User: How does a nanobody grip a site where flexible, greasy methionines lie beside polar loops and exposed backbone? The target is the N,N'-diacetylchitobiose-specific enzyme IIB component of PTS.

Target: MKKIMLCCSAGMSTSLLVKKMIAEAEQRGLPVEINAFGVAEFDRQVGHYQVVLLGPQVKYMQKDLQKQADKYGIRVEPINMMDYGMQKGGAVLDFALSLIDNKN

Starting nanobody: QVQLQESGGGLVQAGGSLRLSCTTSGRTDLILLLSWFRQAPGEEREFVGAIEVRSGSTYYADSVKGRFTISRDNAKNTFYLQMNSLKTEDTAVYYCAALALDATGPDVVYDYWGQGTQVTVSS

Reply: It has to cover nonpolar surface while giving buried polar groups hydrogen-bond partners. Every structure and binding outcome here is computed, and none comes from an assay. Numbering is sequential along each chain, not an antibody scheme. Mutated residues are always the binder's, and the residues they contact are the target's.

User: With the starting design as the baseline, what about Tyr59 to Val and Ala103 to Arg?

Reply: Tyr59 in CDR2 rests on Met82, and Ala103 in CDR3 grazes Ser9 and Gln57. Predicted affinity is essentially unchanged, so the baseline stays. Val59 reaches Met82 and Met86, and Arg103 lies against Gln57, without net benefit.

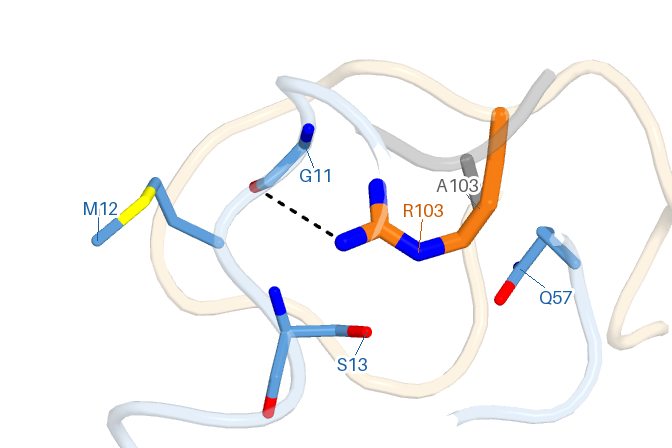
Ala103 to Arg near target Met12, Ser13 and Gln57, with the old side chain gray, the new one orange and target residues blue. In every panel, a dashed line is a polar contact in that particular model; only those that persist from model to model count as bonds in the text.

User: And Leu33 to Arg with Leu99 to Ile?

Reply: Leu33 in CDR1 contacts Met81, while Leu99 in CDR3 covers Pro56 and Tyr84. This candidate is a far poorer predicted binder, with no reliable placement. A charge beside methionine may be costly, as may altered branching at 99.

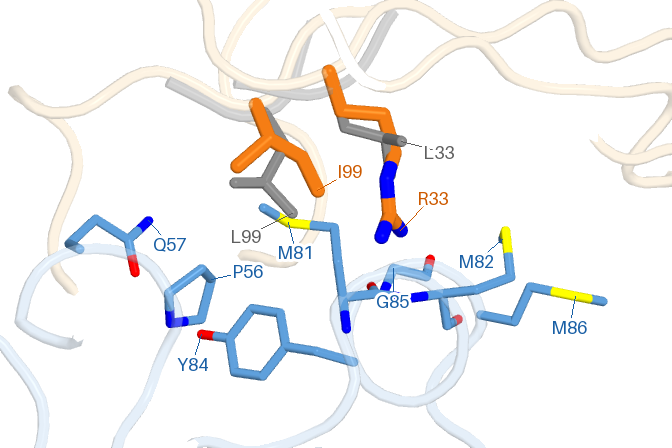
Leu33 to Arg and Leu99 to Ile, overlaid on the baseline pose near target Pro56, Met81 and Tyr84.

User: Thr104 to Ala and Tyr110 to Phe, both in CDR3?

Reply: Thr104 brushes Ala10; Tyr110 lies against Gly85 and hydrogen-bonds to its backbone. The modelled interaction gets weaker. Ala104 skims Ser13 and Gln57, and Phe110 keeps the packing without the bond, so the missing tyrosine hydroxyl plausibly contributes.

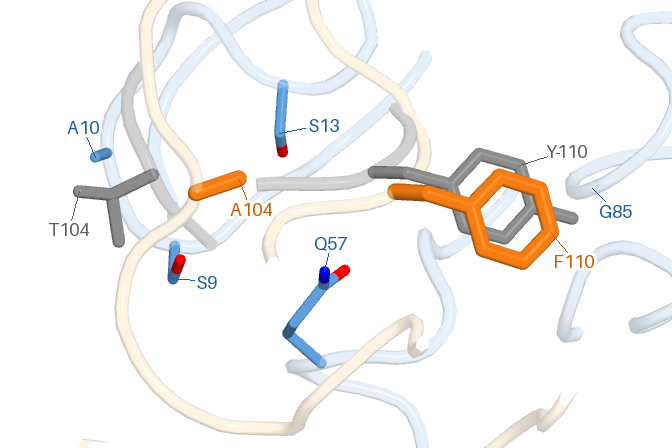
Tyr110 to Phe and Thr104 to Ala near target Ala10, Ser13, Gln57 and Gly85.

User: Glu52 to Val, Leu99 to Thr and Thr104 to Arg?

Reply: Glu52 in CDR2 meets Met81, Leu99 covers Pro56 and Tyr84, and Thr104 grazes Ala10. Predicted affinity decreases sharply, and no dependable pose emerges. Smaller, polar threonine may cover leucine's patch poorly, though that mutation isn't isolated.

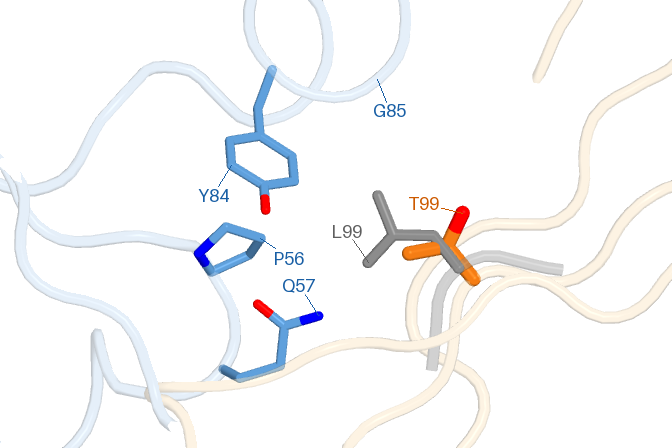
Leu99 to Thr, overlaid on the baseline pose near target Pro56 and Tyr84.

User: What of Leu99 to Tyr, Thr104 to Ser and Val109 to Met?

Reply: Leu99 and Thr104 start with those same contacts, and Val109 in CDR3 sits against Tyr84 and Gln87. The candidate greatly underperforms in silico. Its placement is uncertain, but two larger side chains might crowd target Tyr84.

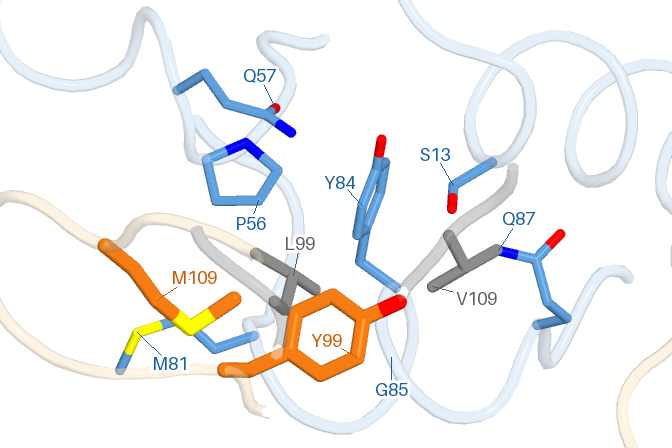
Leu99 to Tyr and Val109 to Met near target Pro56, Tyr84 and Gln87.

User: Ala50 to Ile, Thr104 to Asp and Asp107 to Leu?

Reply: Ala50 in CDR2 contacts Met82, Thr104 grazes Ala10, and Asp107 in CDR3 skims Met12 and Ser15. Predicted affinity increases, and all three mutations enter the baseline. Ile50 spans Met82, Gly85 and Met86. Asp104 hydrogen-bonds to Ser9 and Ser13 and leans on Gln57, Leu107 meets Met12, and binder Tyr59 now reaches Met86. Fuller methionine coverage and new polar bonds could both help.

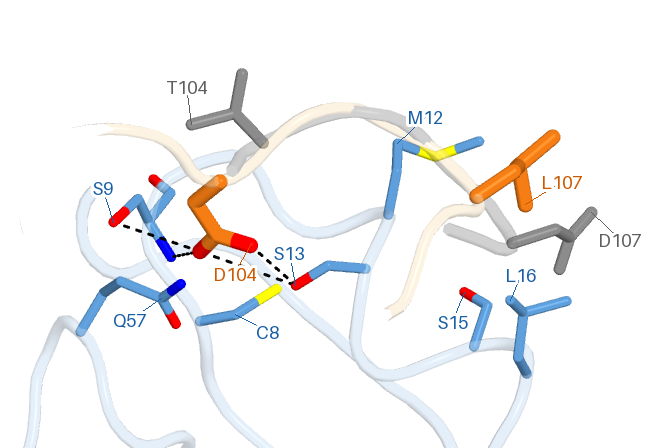
Asp107 to Leu and Thr104 to Asp near target Ser9, Met12, Ser13 and Gln57.

User: Leu99 to Tyr, Leu107 to Phe and Val109 to His?

Reply: Leu99 covers Pro56 and Tyr84, Leu107 meets Met12, and Val109 contacts Tyr84 and Gln87. The combination is computed to be strongly unfavorable. In a different pose, Tyr99 hydrogen-bonds to Gln57, His109 bonds to the Pro56 backbone, and Phe107 meets Tyr60. The larger rings probably fit the original arrangement badly.

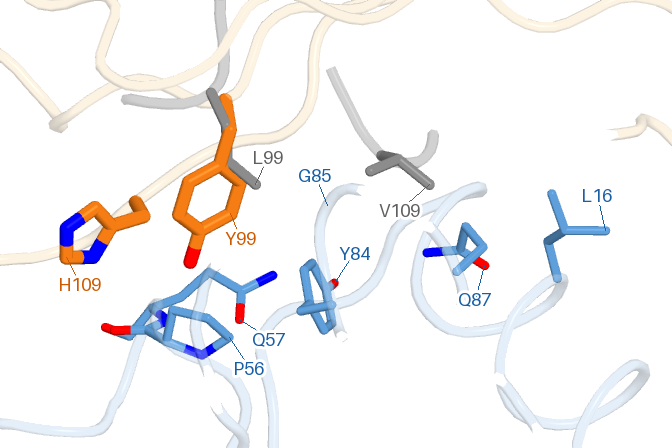
Leu99 to Tyr and Val109 to His near target Pro56, Gln57 and Tyr84.

User: Leu33 to Trp, Leu101 to His and Tyr110 to Ser?

Reply: Leu33 touches Met81, Leu101 in CDR3 brushes Pro56 and Gln57, and Tyr110 bonds to Gly85. The modelled interaction gets much weaker. The binder reorients, with Trp33 across Met81, Met82 and Gly85, His101 lacking a stable partner, and Ser110 grazing Gln57. Added bulk and the lost tyrosine are both suspects.

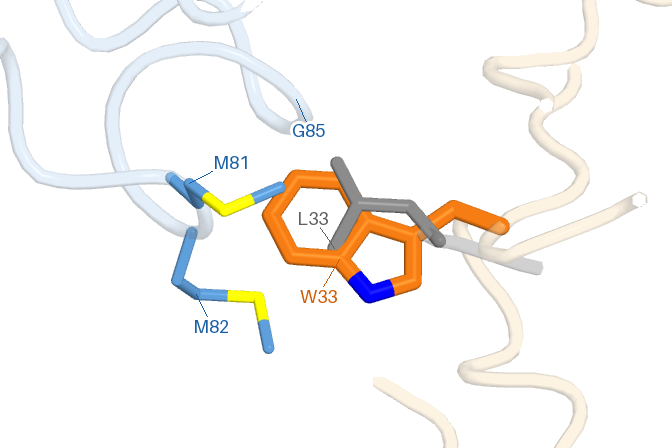
Leu33 to Trp near target Met81, Met82 and Gly85.

User: How about Ile50 to Met with Glu52 to Ile?

Reply: Ile50 spans Met82, Gly85 and Met86, while Glu52 lies along Met81 and Met82. Predicted affinity decreases steeply. With no trustworthy pose, contacts can't explain it, but hydrophobicity alone seems insufficient here.

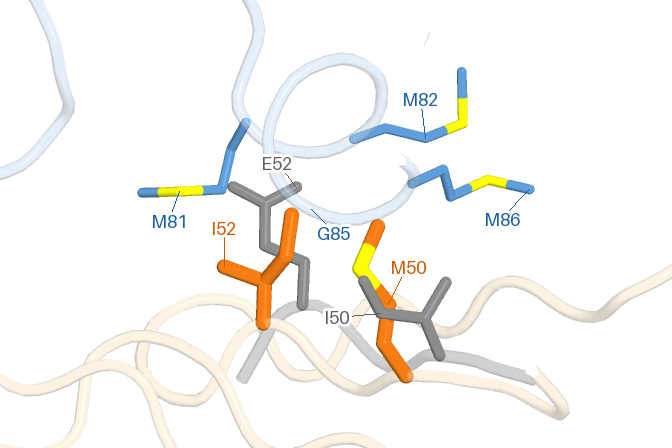
Ile50 to Met and Glu52 to Ile near target Met81, Met82 and Met86.

User: Ala100 to Val and Asp104 to Ala?

Reply: The Ala100 backbone in CDR3 hydrogen-bonds to Gln57, and Asp104 bonds to Ser9 and Ser13. This is a poorer predicted binder. The pose changes, and neither new residue holds a contact. Valine's branching may disturb the loop, while alanine's side chain cannot hydrogen-bond.

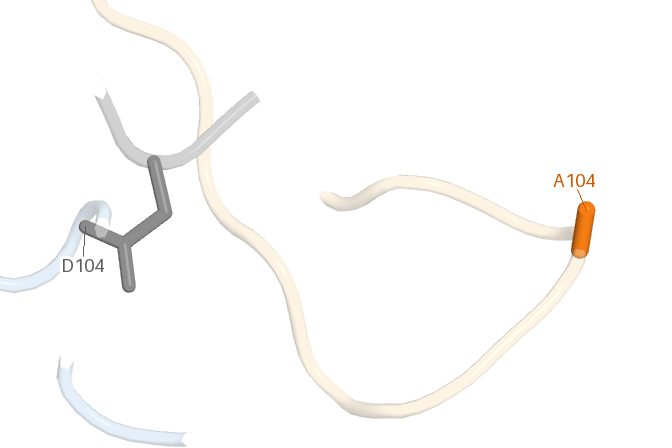
Asp104 to Ala, with the old binder overlaid on the new pose and no target residue close enough to draw.

User: Leu101 to Phe, Val109 to Ile and Tyr110 to Trp?

Reply: Leu101 skims Pro56 and Gln57, Val109 contacts Tyr84 and Gln87, and Tyr110 bonds to Gly85. The candidate underperforms badly in silico. The pose shifts: Phe101 is unengaged, Ile109 moves to Pro56 and Gln57, and Trp110 grazes Gln57. Binder Glu44 gains a salt bridge to Lys19, but binder Glu52, Ala103 and Asp104 lose interactions. The enlargements probably exceed the available room.

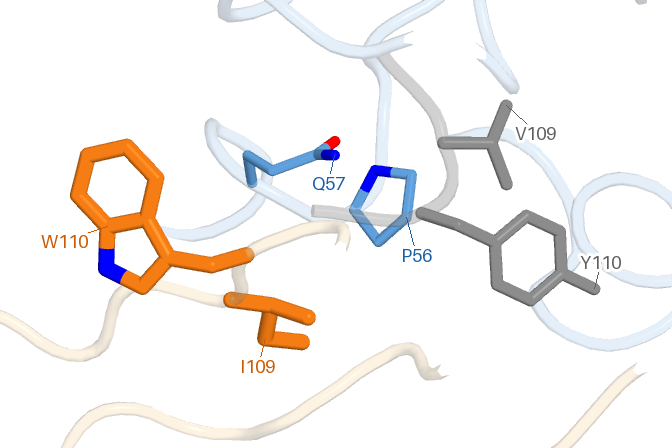
Val109 to Ile and Tyr110 to Trp near target Pro56 and Gln57, with the old binder overlaid on the new pose.

User: Ile50 to Ser, Pro106 to Met and Leu107 to Phe?

Reply: Ile50 covers Met82, Gly85 and Met86; CDR3's Pro106 and Leu107 share Met12. The set is computed to be highly unfavorable. The binder sits differently, with Ser50 just reaching Met86 and the other two unengaged. Lost nonpolar coverage is a likely cause.

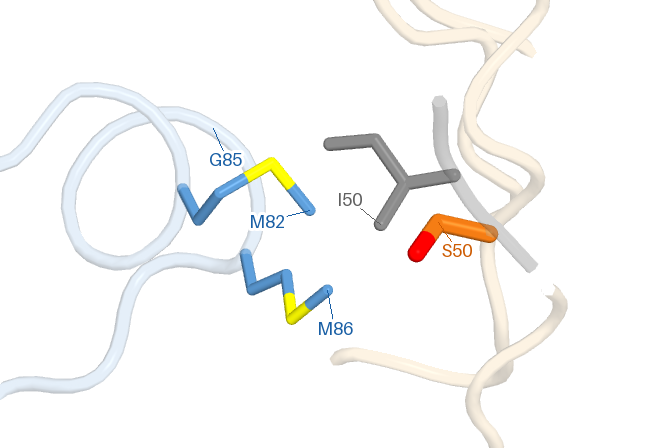
Ile50 to Ser near target Met82, Gly85 and Met86.

User: Tyr59 to Gln with Asp111 to Ser?

Reply: Tyr59 rests on Met86, and Asp111 in CDR3 brushes Gln57. The modelled interaction gets stronger, and both mutations join the baseline. Gln59 lies along Met82 and Met86 and hydrogen-bonds to Lys88. Ser111 has no lasting contact, and binder Leu107 loses its Met12 packing. Glutamine's mix of packing and polar bonding may help, as may removing aspartate's charge.

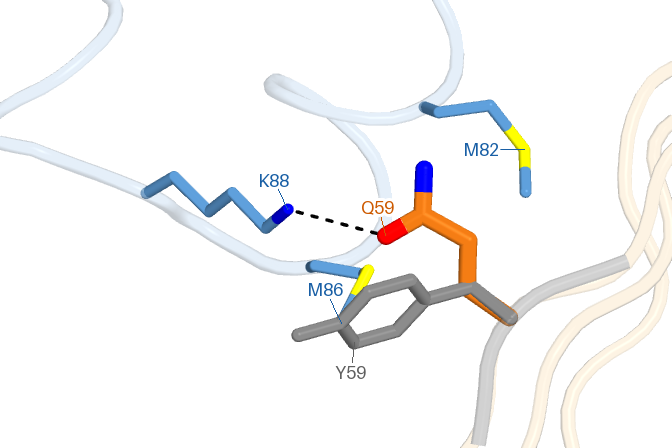
Tyr59 to Gln near target Met82, Met86 and Lys88.

User: Asp104 to Ser and Leu107 to Phe?

Reply: Asp104 bonds to the Ser9 backbone and touches Gln57; Leu107 now skims Thr14, Ser15 and Leu16. The pair is computed to be roughly neutral, so the baseline stands. Ser104 only grazes Ser9 and Ala10, while Phe107 settles on Ser15. Either aspartate's bond is dispensable or the new packing compensates.

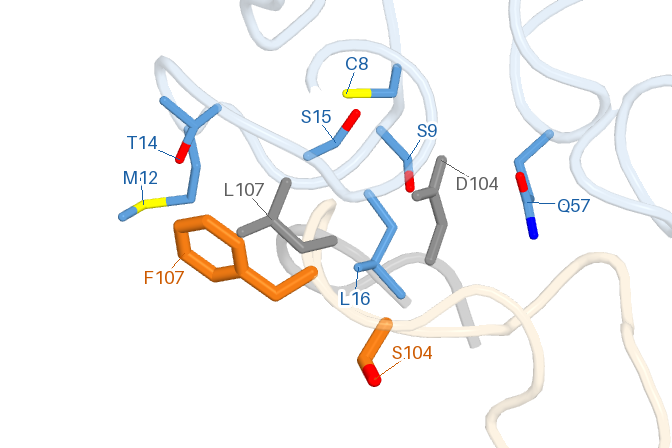
Asp104 to Ser and Leu107 to Phe near target Ser9, Ser15 and Gln57.

User: Pro106 to Phe and Leu107 to His?

Reply: Pro106 rests on Met12, and Leu107 brushes Thr14 through Leu16. Predicted affinity decreases. In an altered pose, Phe106 has no stable partner and His107 grazes Pro56 and Tyr60. Proline's compact, rigid ring may help position this loop.

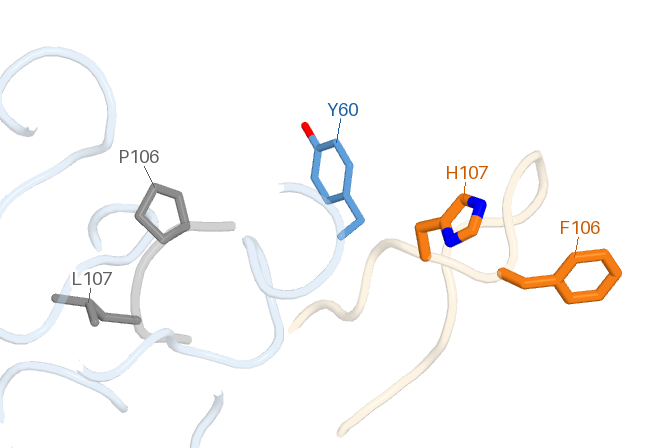
Leu107 to His and Pro106 to Phe with target Tyr60, the old binder overlaid on the new pose.

User: What about Leu107 to Ile and Val109 to Thr?

Reply: Leu107 has those same light contacts, and Val109 sits against Tyr84 and Gln87. This is a much poorer predicted binder. Ile107 disengages, while Thr109 keeps both partners and even hydrogen-bonds to Gln87. The contacts don't explain so large a drop, though stripping water from a hydroxyl could contribute.

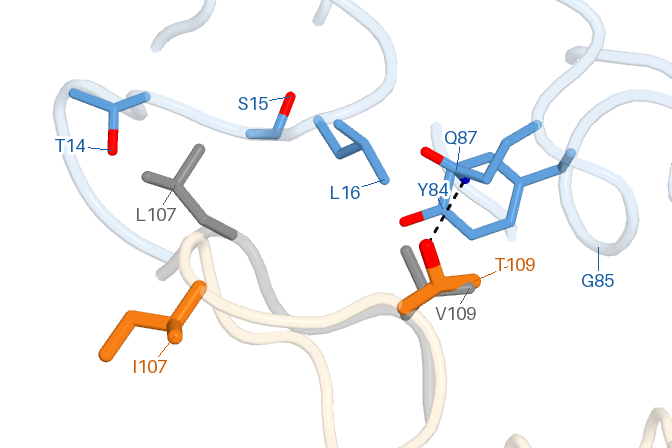
Val109 to Thr and Leu107 to Ile near target Ser15, Tyr84 and Gln87.

User: Leu33 to Tyr, Asp104 to His and Val109 to Tyr?

Reply: Leu33 meets Met81, Asp104 engages Ser9 and Gln57, and Val109 contacts Tyr84 and Gln87. The modelled interaction gets far weaker, without a credible pose. Rings replacing compact side chains may cause crowding.

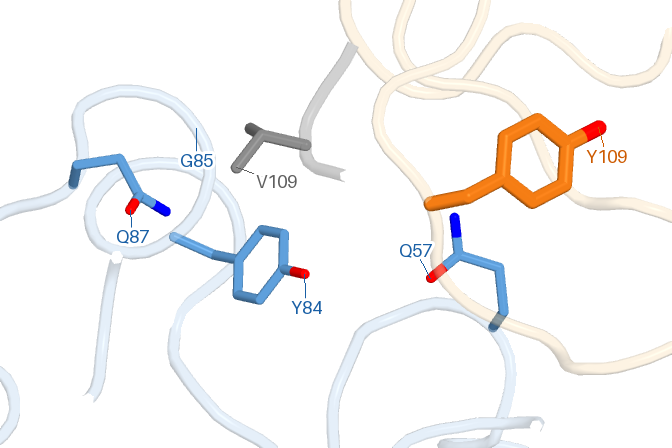
Val109 to Tyr, overlaid on the baseline pose near target Tyr84 and Gln87.

User: Leu32 to Asn and Leu107 to Asn?

Reply: Leu32 in CDR1 lies against Met81, and Leu107 skims Thr14 through Leu16. Predicted affinity decreases greatly. Asn32 still meets Met81, and Asn107 makes only glancing contacts, but binder Ala100 and Asp104 lose their hold on Gln57. An amide probably suits methionine less well than leucine does, and CDR3's loosening may add to the cost.

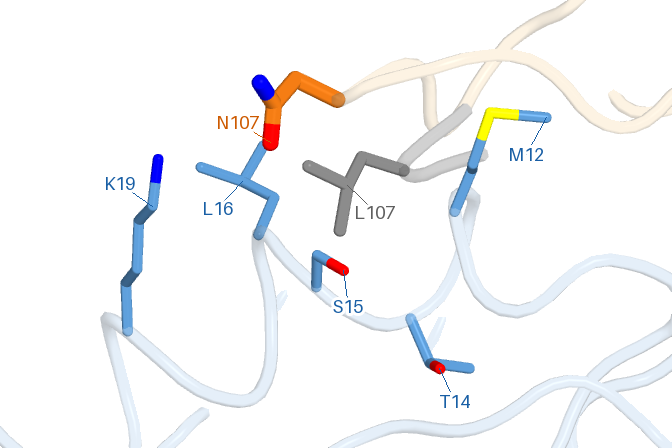
Leu107 to Asn near target Met12, Ser15, Leu16 and Lys19.

User: Leu101 to Pro and Leu107 to Asp?

Reply: Leu101 grazes Pro56 and Gln57, and Leu107 brushes Thr14 through Leu16. The candidate underperforms in silico. Pro101 presses on Gln57 and Asp107 forms a salt bridge with Lys19, yet Gln57 loses its bond to binder Ala100 and its packing with Asp104. Proline may reshape the loop at a cost the salt bridge doesn't repay.

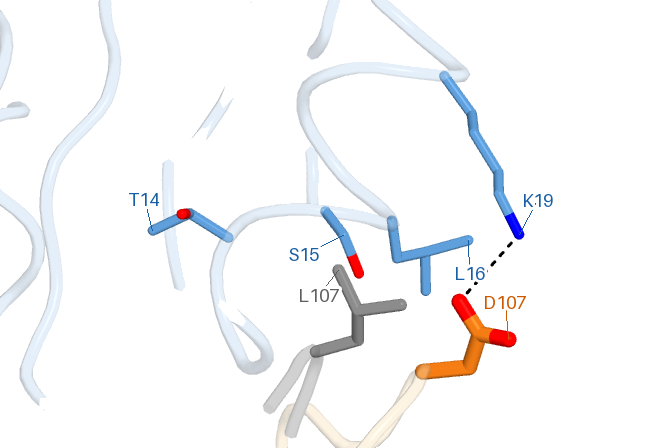
Leu107 to Asp near target Ser15, Leu16 and Lys19.

User: Which design comes out best, and what does this target want?

Reply: The best carries Ala50 to Ile, Tyr59 to Gln, Thr104 to Asp, Asp107 to Leu and Asp111 to Ser. It is a far better predicted binder than the start, with a moderately confident interface.

Final nanobody: QVQLQESGGGLVQAGGSLRLSCTTSGRTDLILLLSWFRQAPGEEREFVGIIEVRSGSTQYADSVKGRFTISRDNAKNTFYLQMNSLKTEDTAVYYCAALALDADGPLVVYSYWGQGTQVTVSS

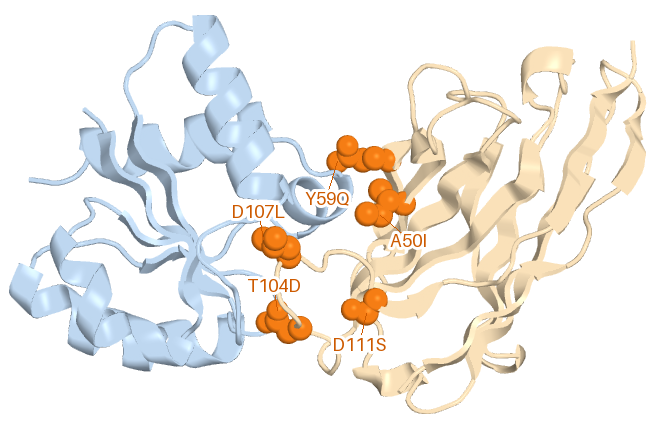
The final complex, with the target pale blue, the binder pale orange and side chains that differ from the start as orange spheres.

The predictions favor well-fitted nonpolar side chains over the target's methionines: binder Leu32 and Leu33 on Met81, Ile50 across Met82 and Met86, framework Phe47 on Met86, and Pro106 on Met12. Binder Glu52 also lies against Met81, and aliphatic Leu99 and Val109 flank target Tyr84.

Around that core, they favor hydrogen bonds from binder Gln59 to Lys88, the Ala100 backbone to Gln57, and Tyr110 to the Gly85 backbone. Binder Asp104 suits the Ser9 loop but appears more replaceable.

Because mutations come in groups, single-position preferences remain inferences. The predictions argue against bulky rings at binder positions 33, 99 and 109, polar replacements in the nonpolar core, and new contacts that come at the expense of CDR3's fit against the target.